# A minibinder for a bacterial WG repeat-containing protein

The target was a WG repeat-containing protein from bacteria.

Target sequence: MNNILYILIFSTLLFPYSDSGKLFSMETEDGKTETKQDTVEIEEKLAAVRIGDKWGYINVAGEVVIEPQFDHAHSFHEGLAVVRIGDSDSGKYGYINVAGEIAIKPQFHKANAFSEGLAHVMIGNKWGYIDREGKIVIEPQFDKAFSFKNGLALVRENDEKKDISILKESS

Starting binder sequence: SPAEEDERLLPLLLKIAAKTIFTTADEVRALLGPDDPKVRLVIRFRLPNSGEEVEVSYDVVPPDADQ

Backbone model:
Amino acid sequence: MNNILYILIFSTLLFPYSDSGKLFSMETEDGKTETKQDTVEIEEKLAAVRIGDKWGYINVAGEVVIEPQFDHAHSFHEGLAVVRIGDSDSGKYGYINVAGEIAIKPQFHKANAFSEGLAHVMIGNKWGYIDREGKIVIEPQFDKAFSFKNGLALVRENDEKKDISILKESS
Amino acid sequence: SPAEEDERLLPLLLKIAAKTIFTTADEVRALLGPDDPKVRLVIRFRLPNSGEEVEVSYDVVPPDADQ
């Protein structure tokens, strides 16, 4: 299960609150990063920003450092961010680096953030796992897949059988 | 003009949103243990003249368990 905790912060200085009111909801994403480098660097923090219908990124000073240009963008995880080019129906997902350069070409029907050096991606109608260079590490074969946590990931090979398996990543 | 007001306000609102979201992120990260889920912070606002919606989003990742 992916769990993401959401904290919604509204500003009333320019507009009243939305019809649905404030949402302080918690979605959990079961993901944990463990990929480490020998070199310790202070990573620039970038927040995803949507202006109109396009996504880009701002830095800690609120300056746009990656211009709004993607149809969807996720936060950076392990130095890479998921982006989509094209509509939600026909668009493809890929990954960019912190400089905004394409790291893994848009090619996946769905994609998720890197966790412990691997990301689960959908090719066709099956999930597999890629490394940071986009090389397939686990061939697309699962109906459901989750992020690696503590060297393990939950997967389901076939929704009709409702089986659940655990993948063990050996470094 | 109304369009000029939006153009002037956007950088200021992004600066405020960034300060809010990253200050909150630091506070939230200090509360997270290694087994807690990620926390996604979201700020939304609308430009007063165009009505264009702006959303800022940032994920706070829990610390590693083993160091």
């Amino acid at each position: 299960m992916n769990n993401i905790l959401y904290i919604l912060i509204f500003s009333t200085l320019l507009f009243p609150y939305s019809d649905s009111g404030k949402l302080f909801s918690m979605e959990t994403e079961d993901g944990k990063t463990e990929t480490k480098q020998d070199t310790v660097e202070i990573e620039e923090k970038l927040a995803a920003v949507r202006i109109g219908d396009k996504w880009g990124y701002i830095n800690v000073a609120g300056e746009v450092v990656i211009e709004p240009q993607f149809d969807h963008a996720h936060s950076f995880h392990e130095g890479l961010a998921v982006v989509r080019i094209g509509d939600s129906d026909s668009g493809k997902y890929g990954y960019i680096n912190v400089a905004g350069e394409i790291a893994i070409k848009p090619q996946f029907h769905k994609a998720n953030a890197f966790s412990e050096g691997l990301a689960h991606v959908m090719i066709g109608n099956k999930w597999g796992y890629i490394d940071r260079e986009g090389k397939i590490v686990i061939e697309p074969q699962f109906d459901k897949a989750f992020s690696f946590k503590n060297g393990l990931a939950l997967v389901r090979e076939n929704d009709e059988k409702k089986d659940i398996s655990i993948l063990k990543e050996s470094s | 003009s109304p369009a000029e007001e939006d153009e002037r306000l956007l950088p200021l609102l992004l600066k405020i949103a960034a300060k809010t979201i990253f200050t909150t992120a630091d506070e939230v990260r200090a509360l997270l243990g290694p087994d807690d889920p990620k926390v996604r912070l979201v700020i939304r606002f609308r430009l007063p003249n165009s009505g264009e919606e702006v959303e800022v989003s940032y994920d706070v990742v829990p610390p590693d368990a083993d160091q």

All structures and binding outcomes described here were predicted by computation, not measured.

## Step 1: Leu41Val/Val42Thr

The double edit Leu41Val/Val42Thr scored below the starting design, which remained the template, the best design so far. In the binder's first strand, Leu41 had lacked a steady contact, and Val42 had only grazed target Leu8 and Ile9. In a shifted pose, Val41 rested against target Ile9, while Thr42 met Leu8 and formed backbone hydrogen bonds with Ile7 and Ile9. These added contacts did not explain the decline, and neither edit could be blamed alone.

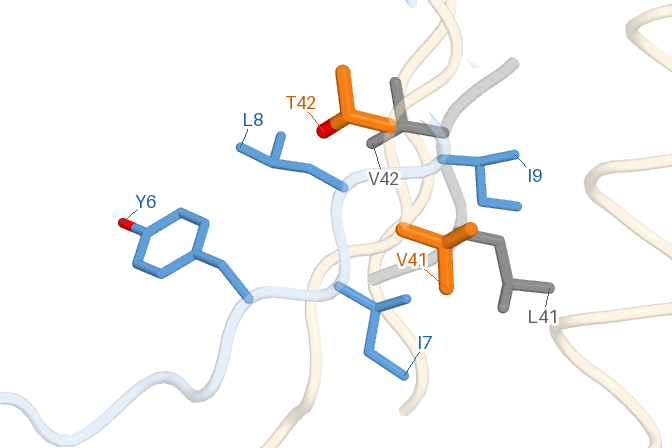
Leu41Val/Val42Thr near target Tyr6, Ile7, Leu8 and Ile9, with old side chains in gray, new ones in orange and target residues in blue. These views use one predicted model apiece and draw its polar contacts as dashes; the text follows the consensus of the predictions, so the two can differ.

## Step 2: Leu47Lys

Leu47Lys scored level with the template and was not kept. Leucine at this first-strand position had no lasting hold on the target, and lysine only brushed target Ile51 as the pose moved. A site so marginal to the interface could apparently accept a charge.

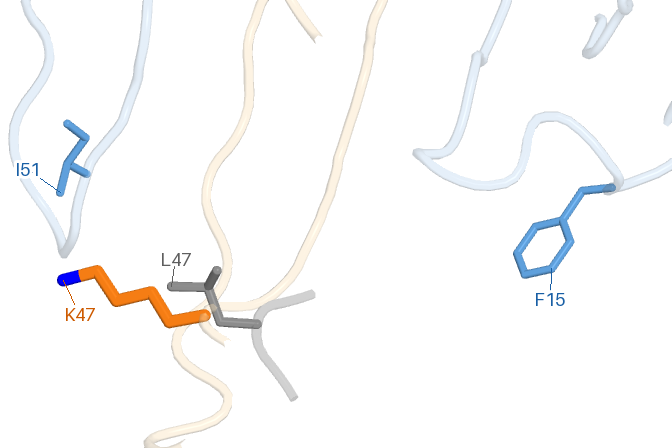
Leu47Lys with target Phe15 and Ile51.

## Step 3: Ile43Ser

With Ile43Ser, the binder was about as likely to bind, by the model, and the template stood. The small, polar serine gave up a faint contact between the first strand and target Ile9, and the pose changed. That contact had probably contributed little.

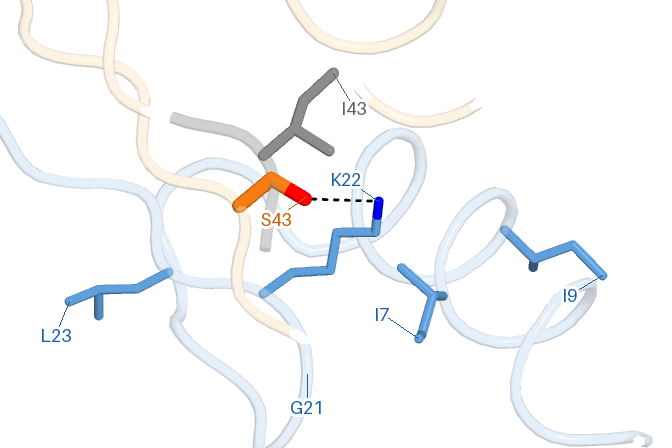
Ile43Ser with target Ile7, Ile9, Gly21, Lys22 and Leu23.

## Step 4: Leu10Ala

Leu10Ala made the binder less likely to bind, by the model, and was discarded. From the first helix, Leu10 had just reached target Ile51, whereas the shorter alanine made no steady contact. Even this light hydrophobic touch may have mattered, or the leucine may have supported the binder's own fold.

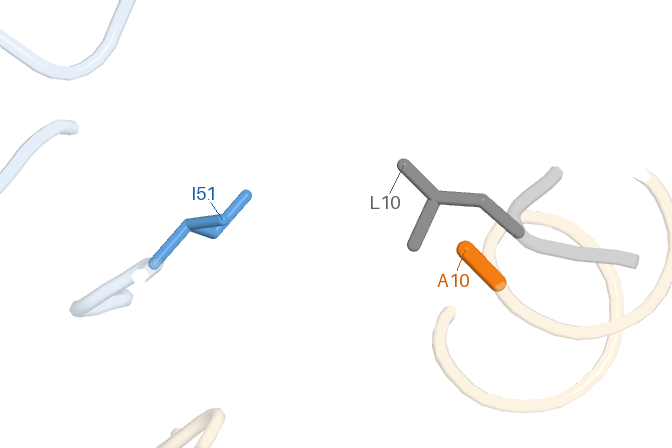
Leu10Ala with target Ile51.

## Step 5: Ser57Gln

Ser57Gln left the score essentially unchanged and was not adopted. Both residues joined the binder's second strand to target Ala48 through backbone hydrogen bonding, which needs no particular side chain. The longer glutamine also reached target Trp55. In the altered pose, binder Thr24, Lys38 and Val54 met target Ile9, Ile4 and Ile51, respectively, without net benefit.

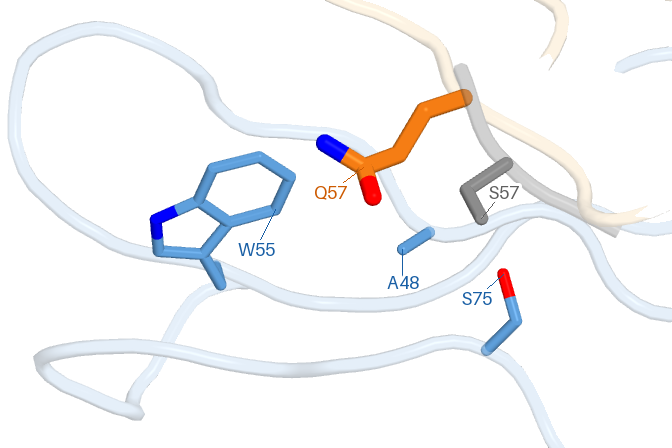
Ser57Gln with target Ala48, Trp55 and Ser75.

## Step 6: Leu13Ile

The Leu13Ile variant tied with the template, which was retained. Leu13, in the first helix, had made no consistent contact. The isoleucine lay against target Leu5, and a shift in pose settled binder Leu10 on target Ile51. Exchanging these similar hydrophobic residues thus added contacts but no predicted advantage.

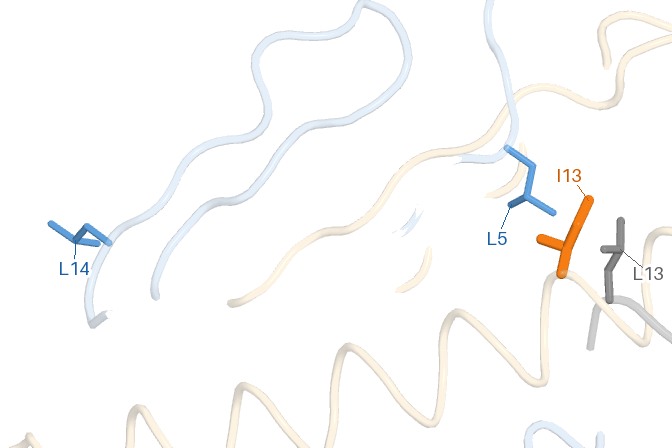
Leu13Ile with target Leu5 and Leu14.

## Step 7: Glu55Met

Glu55Met scored neither above nor below the template and was set aside. In the second strand, Glu55 had formed a salt bridge and backbone hydrogen bonding with target Arg50, while lying against both Arg50 and Trp55. Methionine, in a shifted pose, kept everything except the salt bridge. A long neutral side chain therefore seemed an adequate substitute.

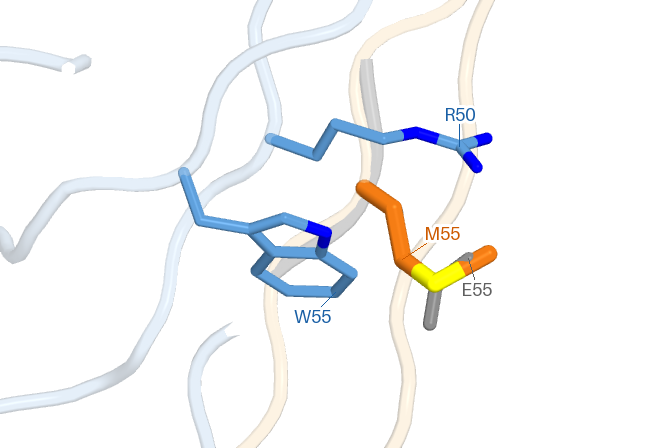
Glu55Met with target Arg50 and Trp55, the old binder superimposed on the new pose.

## Step 8: Tyr58Gln/Asp66Tyr

Together, Tyr58Gln and Asp66Tyr lowered the modelled likelihood of binding, and both were dropped. Tyr58, in the second strand, had covered target Leu46 and Ala47, but glutamine only skimmed these residues and Ser75. The pose moved, Tyr66 gave a previously unengaged loop position a contact with target Lys36, and binder Val54 met target Ile51. Removing an aromatic ring from a hydrophobic patch was a plausible cause of the decline, although the edits were not tested separately.

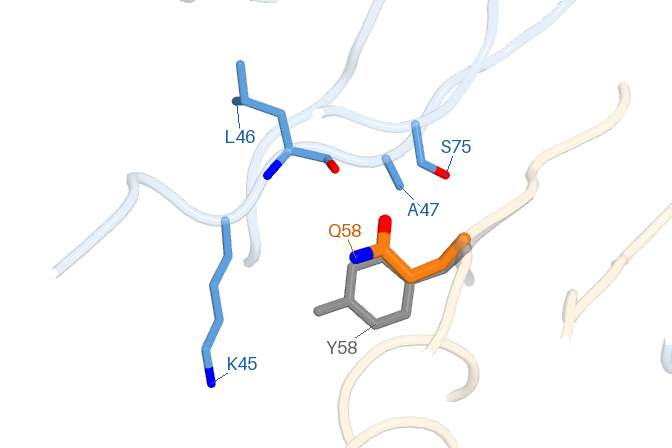
Tyr58Gln with target Lys45, Leu46, Ala47 and Ser75.

## Step 9: Asp64Glu

Asp64Glu made no appreciable difference to the score, so the template stayed. Although the pose shifted, neither acid held a steady target contact from this loop near the binder's C-terminus. The edit preserved the charge and merely lengthened an unengaged side chain.

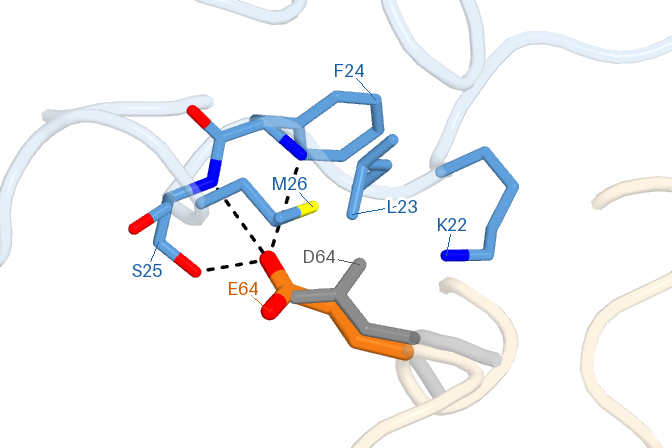
Asp64Glu with target Lys22 through Met26, the old binder superimposed on the new pose.

## Step 10: Glu55Lys

Glu55Lys scored below the template and was rejected. Lysine retained the backbone link to target Arg50 and the contact with Trp55, but lost both the salt bridge and the packing against Arg50. The pose changed, bringing binder Leu14 onto target Ile58 and binder Val54 onto target Ile51. Since methionine had lost the salt bridge without penalty, the likelier problem was a positive charge beside the arginine, together with the lost packing.

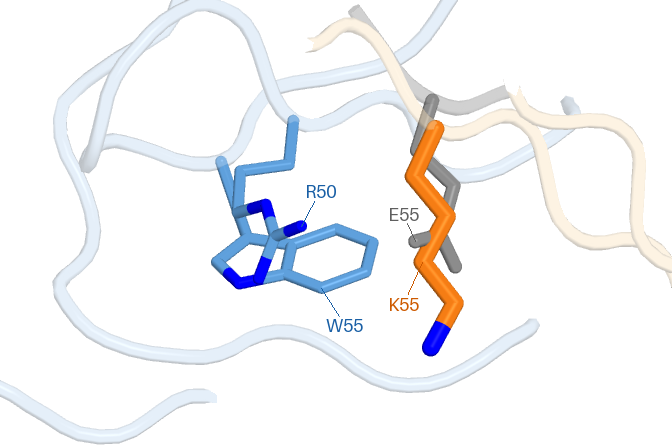
Glu55Lys with target Arg50 and Trp55.

## Step 11: Arg40Gly/Glu53Gln

Arg40Gly/Glu53Gln scored above the template and replaced it. Arg40 had made no stable contact, whereas Gly40 tied the first strand to target Leu5 and Ile7 through backbone hydrogen bonds. In the second strand, Gln53 kept the backbone link to target Gly52 but gave up the salt bridge to Arg50. As the pose shifted, binder Val54 gained target Ile51 and binder Asp59 lost target His77. The new strand pairing may have helped, but the gain could only be assigned to the two edits together.

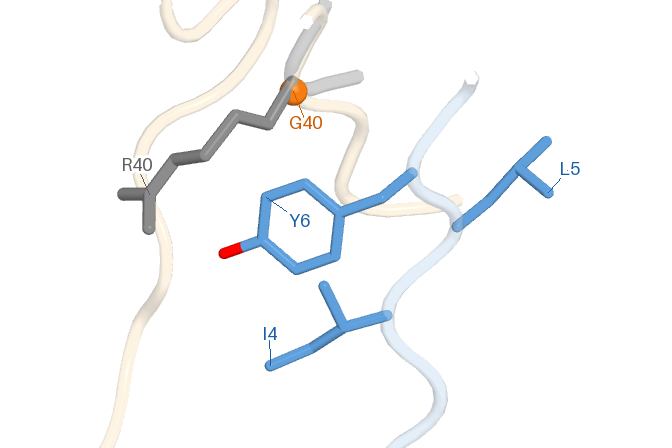
Arg40Gly with target Ile4, Leu5 and Tyr6.

## Step 12: Arg44Phe

Made on the new template, Arg44Phe left the binder less likely to bind, by the model, and was not kept. Arg44, in the first strand, had been close to the like charge of target Arg50. Phenylalanine removed that potential repulsion but made only glancing contacts with target Leu8, Ile9 and Arg50. The contacts offered no clear reason for the loss.

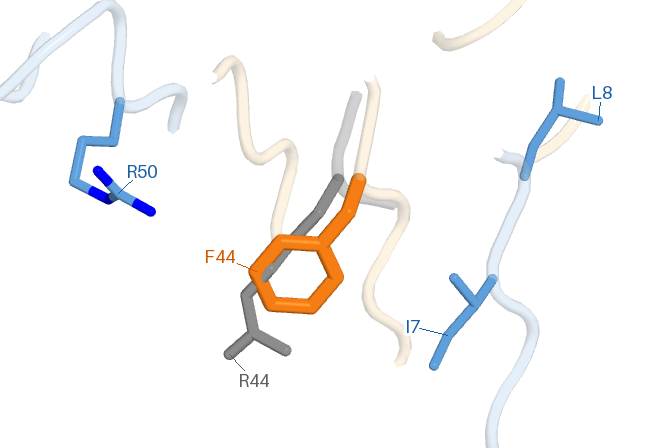
Arg44Phe with target Ile7, Leu8 and Arg50, the old binder superimposed on the new pose.

## Step 13: Glu52Val

Glu52Val made the binder more likely to bind, by the model, and was carried into the template. Glu52, in the second strand, had lain against target Ile51 and Gly52 and hydrogen-bonded to the Gly52 backbone. Valine kept only the Ile51 contact, and binder Leu10 joined it there. A branched hydrophobic residue, well suited to a strand, probably matched this isoleucine better than an acid did.

The pose also changed, which may have contributed. Binder Gly40 exchanged its backbone partners, target Leu5 and Ile7, for Phe10, while binder Val42 paired with target Leu8. Binder Ala18 lost contact with target Val60.

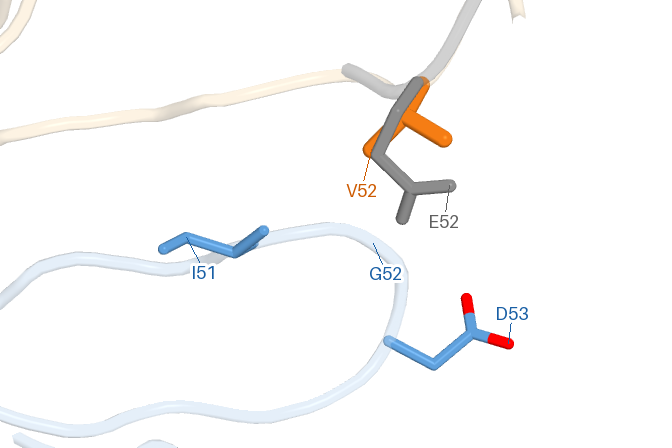
Glu52Val with target Ile51, Gly52 and Asp53.

## Step 14: Lys38Pro/Gln53Glu

The pair Lys38Pro/Gln53Glu scored about the same as the updated template and was not retained. From a loop, Lys38 had touched target Thr12 and His77 and shared backbone hydrogen bonding with Thr12. Proline, which has no backbone NH to donate, kept none of this. Glu53 restored the salt bridge to target Arg50 while still pairing with Gly52. In the shifted pose, binder Leu10 and Ile43 left target Ile51 and Leu5, and binder Asp59 lost its hydrogen bond to target His77. The gain and losses may have cancelled, or each may have been minor.

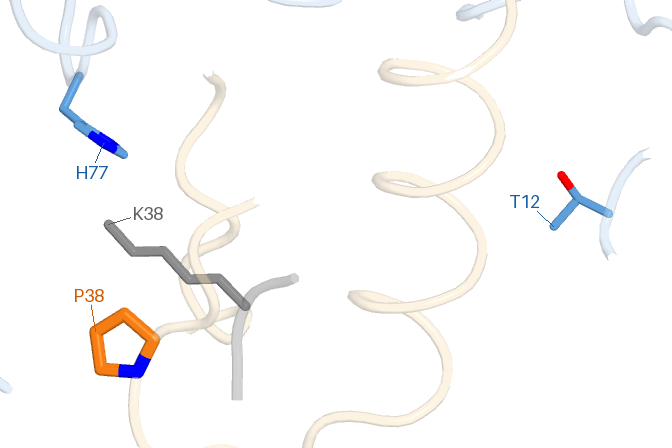
Lys38Pro with target Thr12 and His77.

## Step 15: Gly40Arg/Ser57Glu

Gly40Arg/Ser57Glu left the modelled likelihood of binding much as it was, and the template held. Where Gly40 had paired with target Phe10, Arg40 paired with Leu5 and Ile7 and lay against Ile4 and Tyr6. Glu57 preserved the backbone link to target Ala48. As the pose moved, binder Pro37 met target Asn3 and binder Lys38 engaged target Ile4 and Leu5, while binder Val42 and Ile43 lost their hold on target Leu8, Phe10 and Leu5. Glycine was evidently not required for strand pairing, and the first strand seemed able to adopt more than one register.

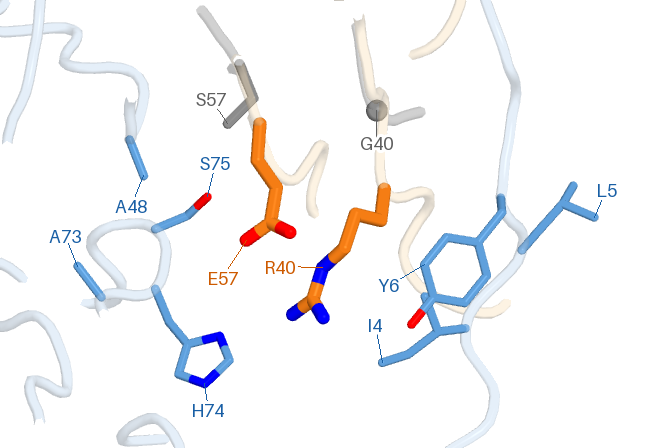
Gly40Arg/Ser57Glu with target Ile4, Leu5, Tyr6, Ala48 and Ser75.

## Step 16: Arg46His/Glu55Gln

Arg46His/Glu55Gln scored on a par with the template and was not adopted. In the first strand, Arg46 had hydrogen-bonded to the backbone of target Asn2, while histidine only grazed Ile4 and Leu5. Gln55 kept its backbone link to target Arg50 and its contact with Trp55, but lost the salt bridge and the packing on Arg50. Binder Gly40, Val42 and Ile43 also lost links to target Phe10, Leu8 and Leu5. Glutamine shed the same contacts as lysine had without the pair suffering, which pointed to lysine's charge as the cause in step 10, although the background differed.

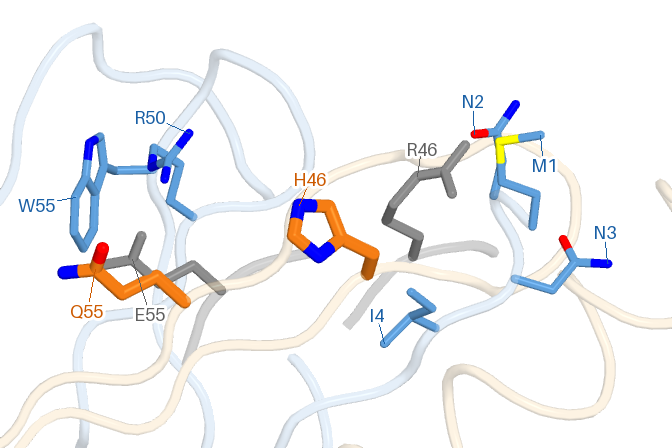
Arg46His/Glu55Gln with target Met1 through Ile4, Arg50 and Trp55.

## What the target wants from a binder

The best design came from step 13 and carried Arg40Gly/Glu52Val/Glu53Gln. It scored far above the starting design, and its interface was predicted with confidence.

Final binder sequence: SPAEEDERLLPLLLKIAAKTIFTTADEVRALLGPDDPKVGLVIRFRLPNSGVQVEVSYDVVPPDADQ

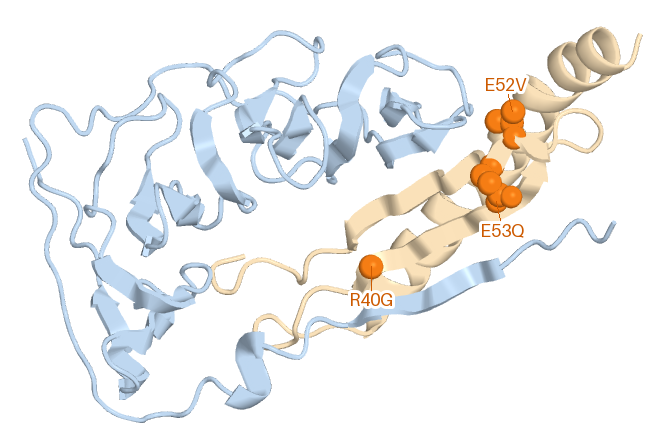
The final complex, with the target in pale blue, the binder in pale orange and the side chains that differ from the start as orange spheres.

The predictions favored a binder that paired backbone to backbone with two stretches of the target. Binder Gln53, Glu55 and Ser57 followed target Gly52, Arg50 and Ala48, a pairing that survived every substitution tried at those positions. Binder Lys38, Gly40, Val42 and Arg44 followed target Thr12, Phe10, Leu8 and Tyr6, although this register varied among designs with similar scores.

Around that framework, the predictions favored hydrophobic side chains facing hydrophobic target residues. The clearest case was target Ile51, where binder Val52 outscored glutamate and binder Leu10 outscored alanine. Binder Tyr58 and Phe22 covered target Lys45, Leu46 and Ala47, binder Val56 met target Val49 and Ile58, and binder Leu41, Ile43 and Phe45 lay on target Ile9 or Leu5. Binder Asp26 and Asp59 added polar links to target Lys45 and to Ser75 and His77. Of these, Phe22, Asp26, Phe45, Val56 and Asp59 were never varied, so their importance was untested.

Facing target Arg50, the predictions favored an acidic or long neutral residue at binder position 55, with no need for the salt bridge. They argued against lysine there, alanine at 10 and phenylalanine at 44, and against the pairs Leu41Val/Val42Thr and Tyr58Gln/Asp66Tyr. Extra contacts alone were a poor guide, since several designs gained them and scored no higher.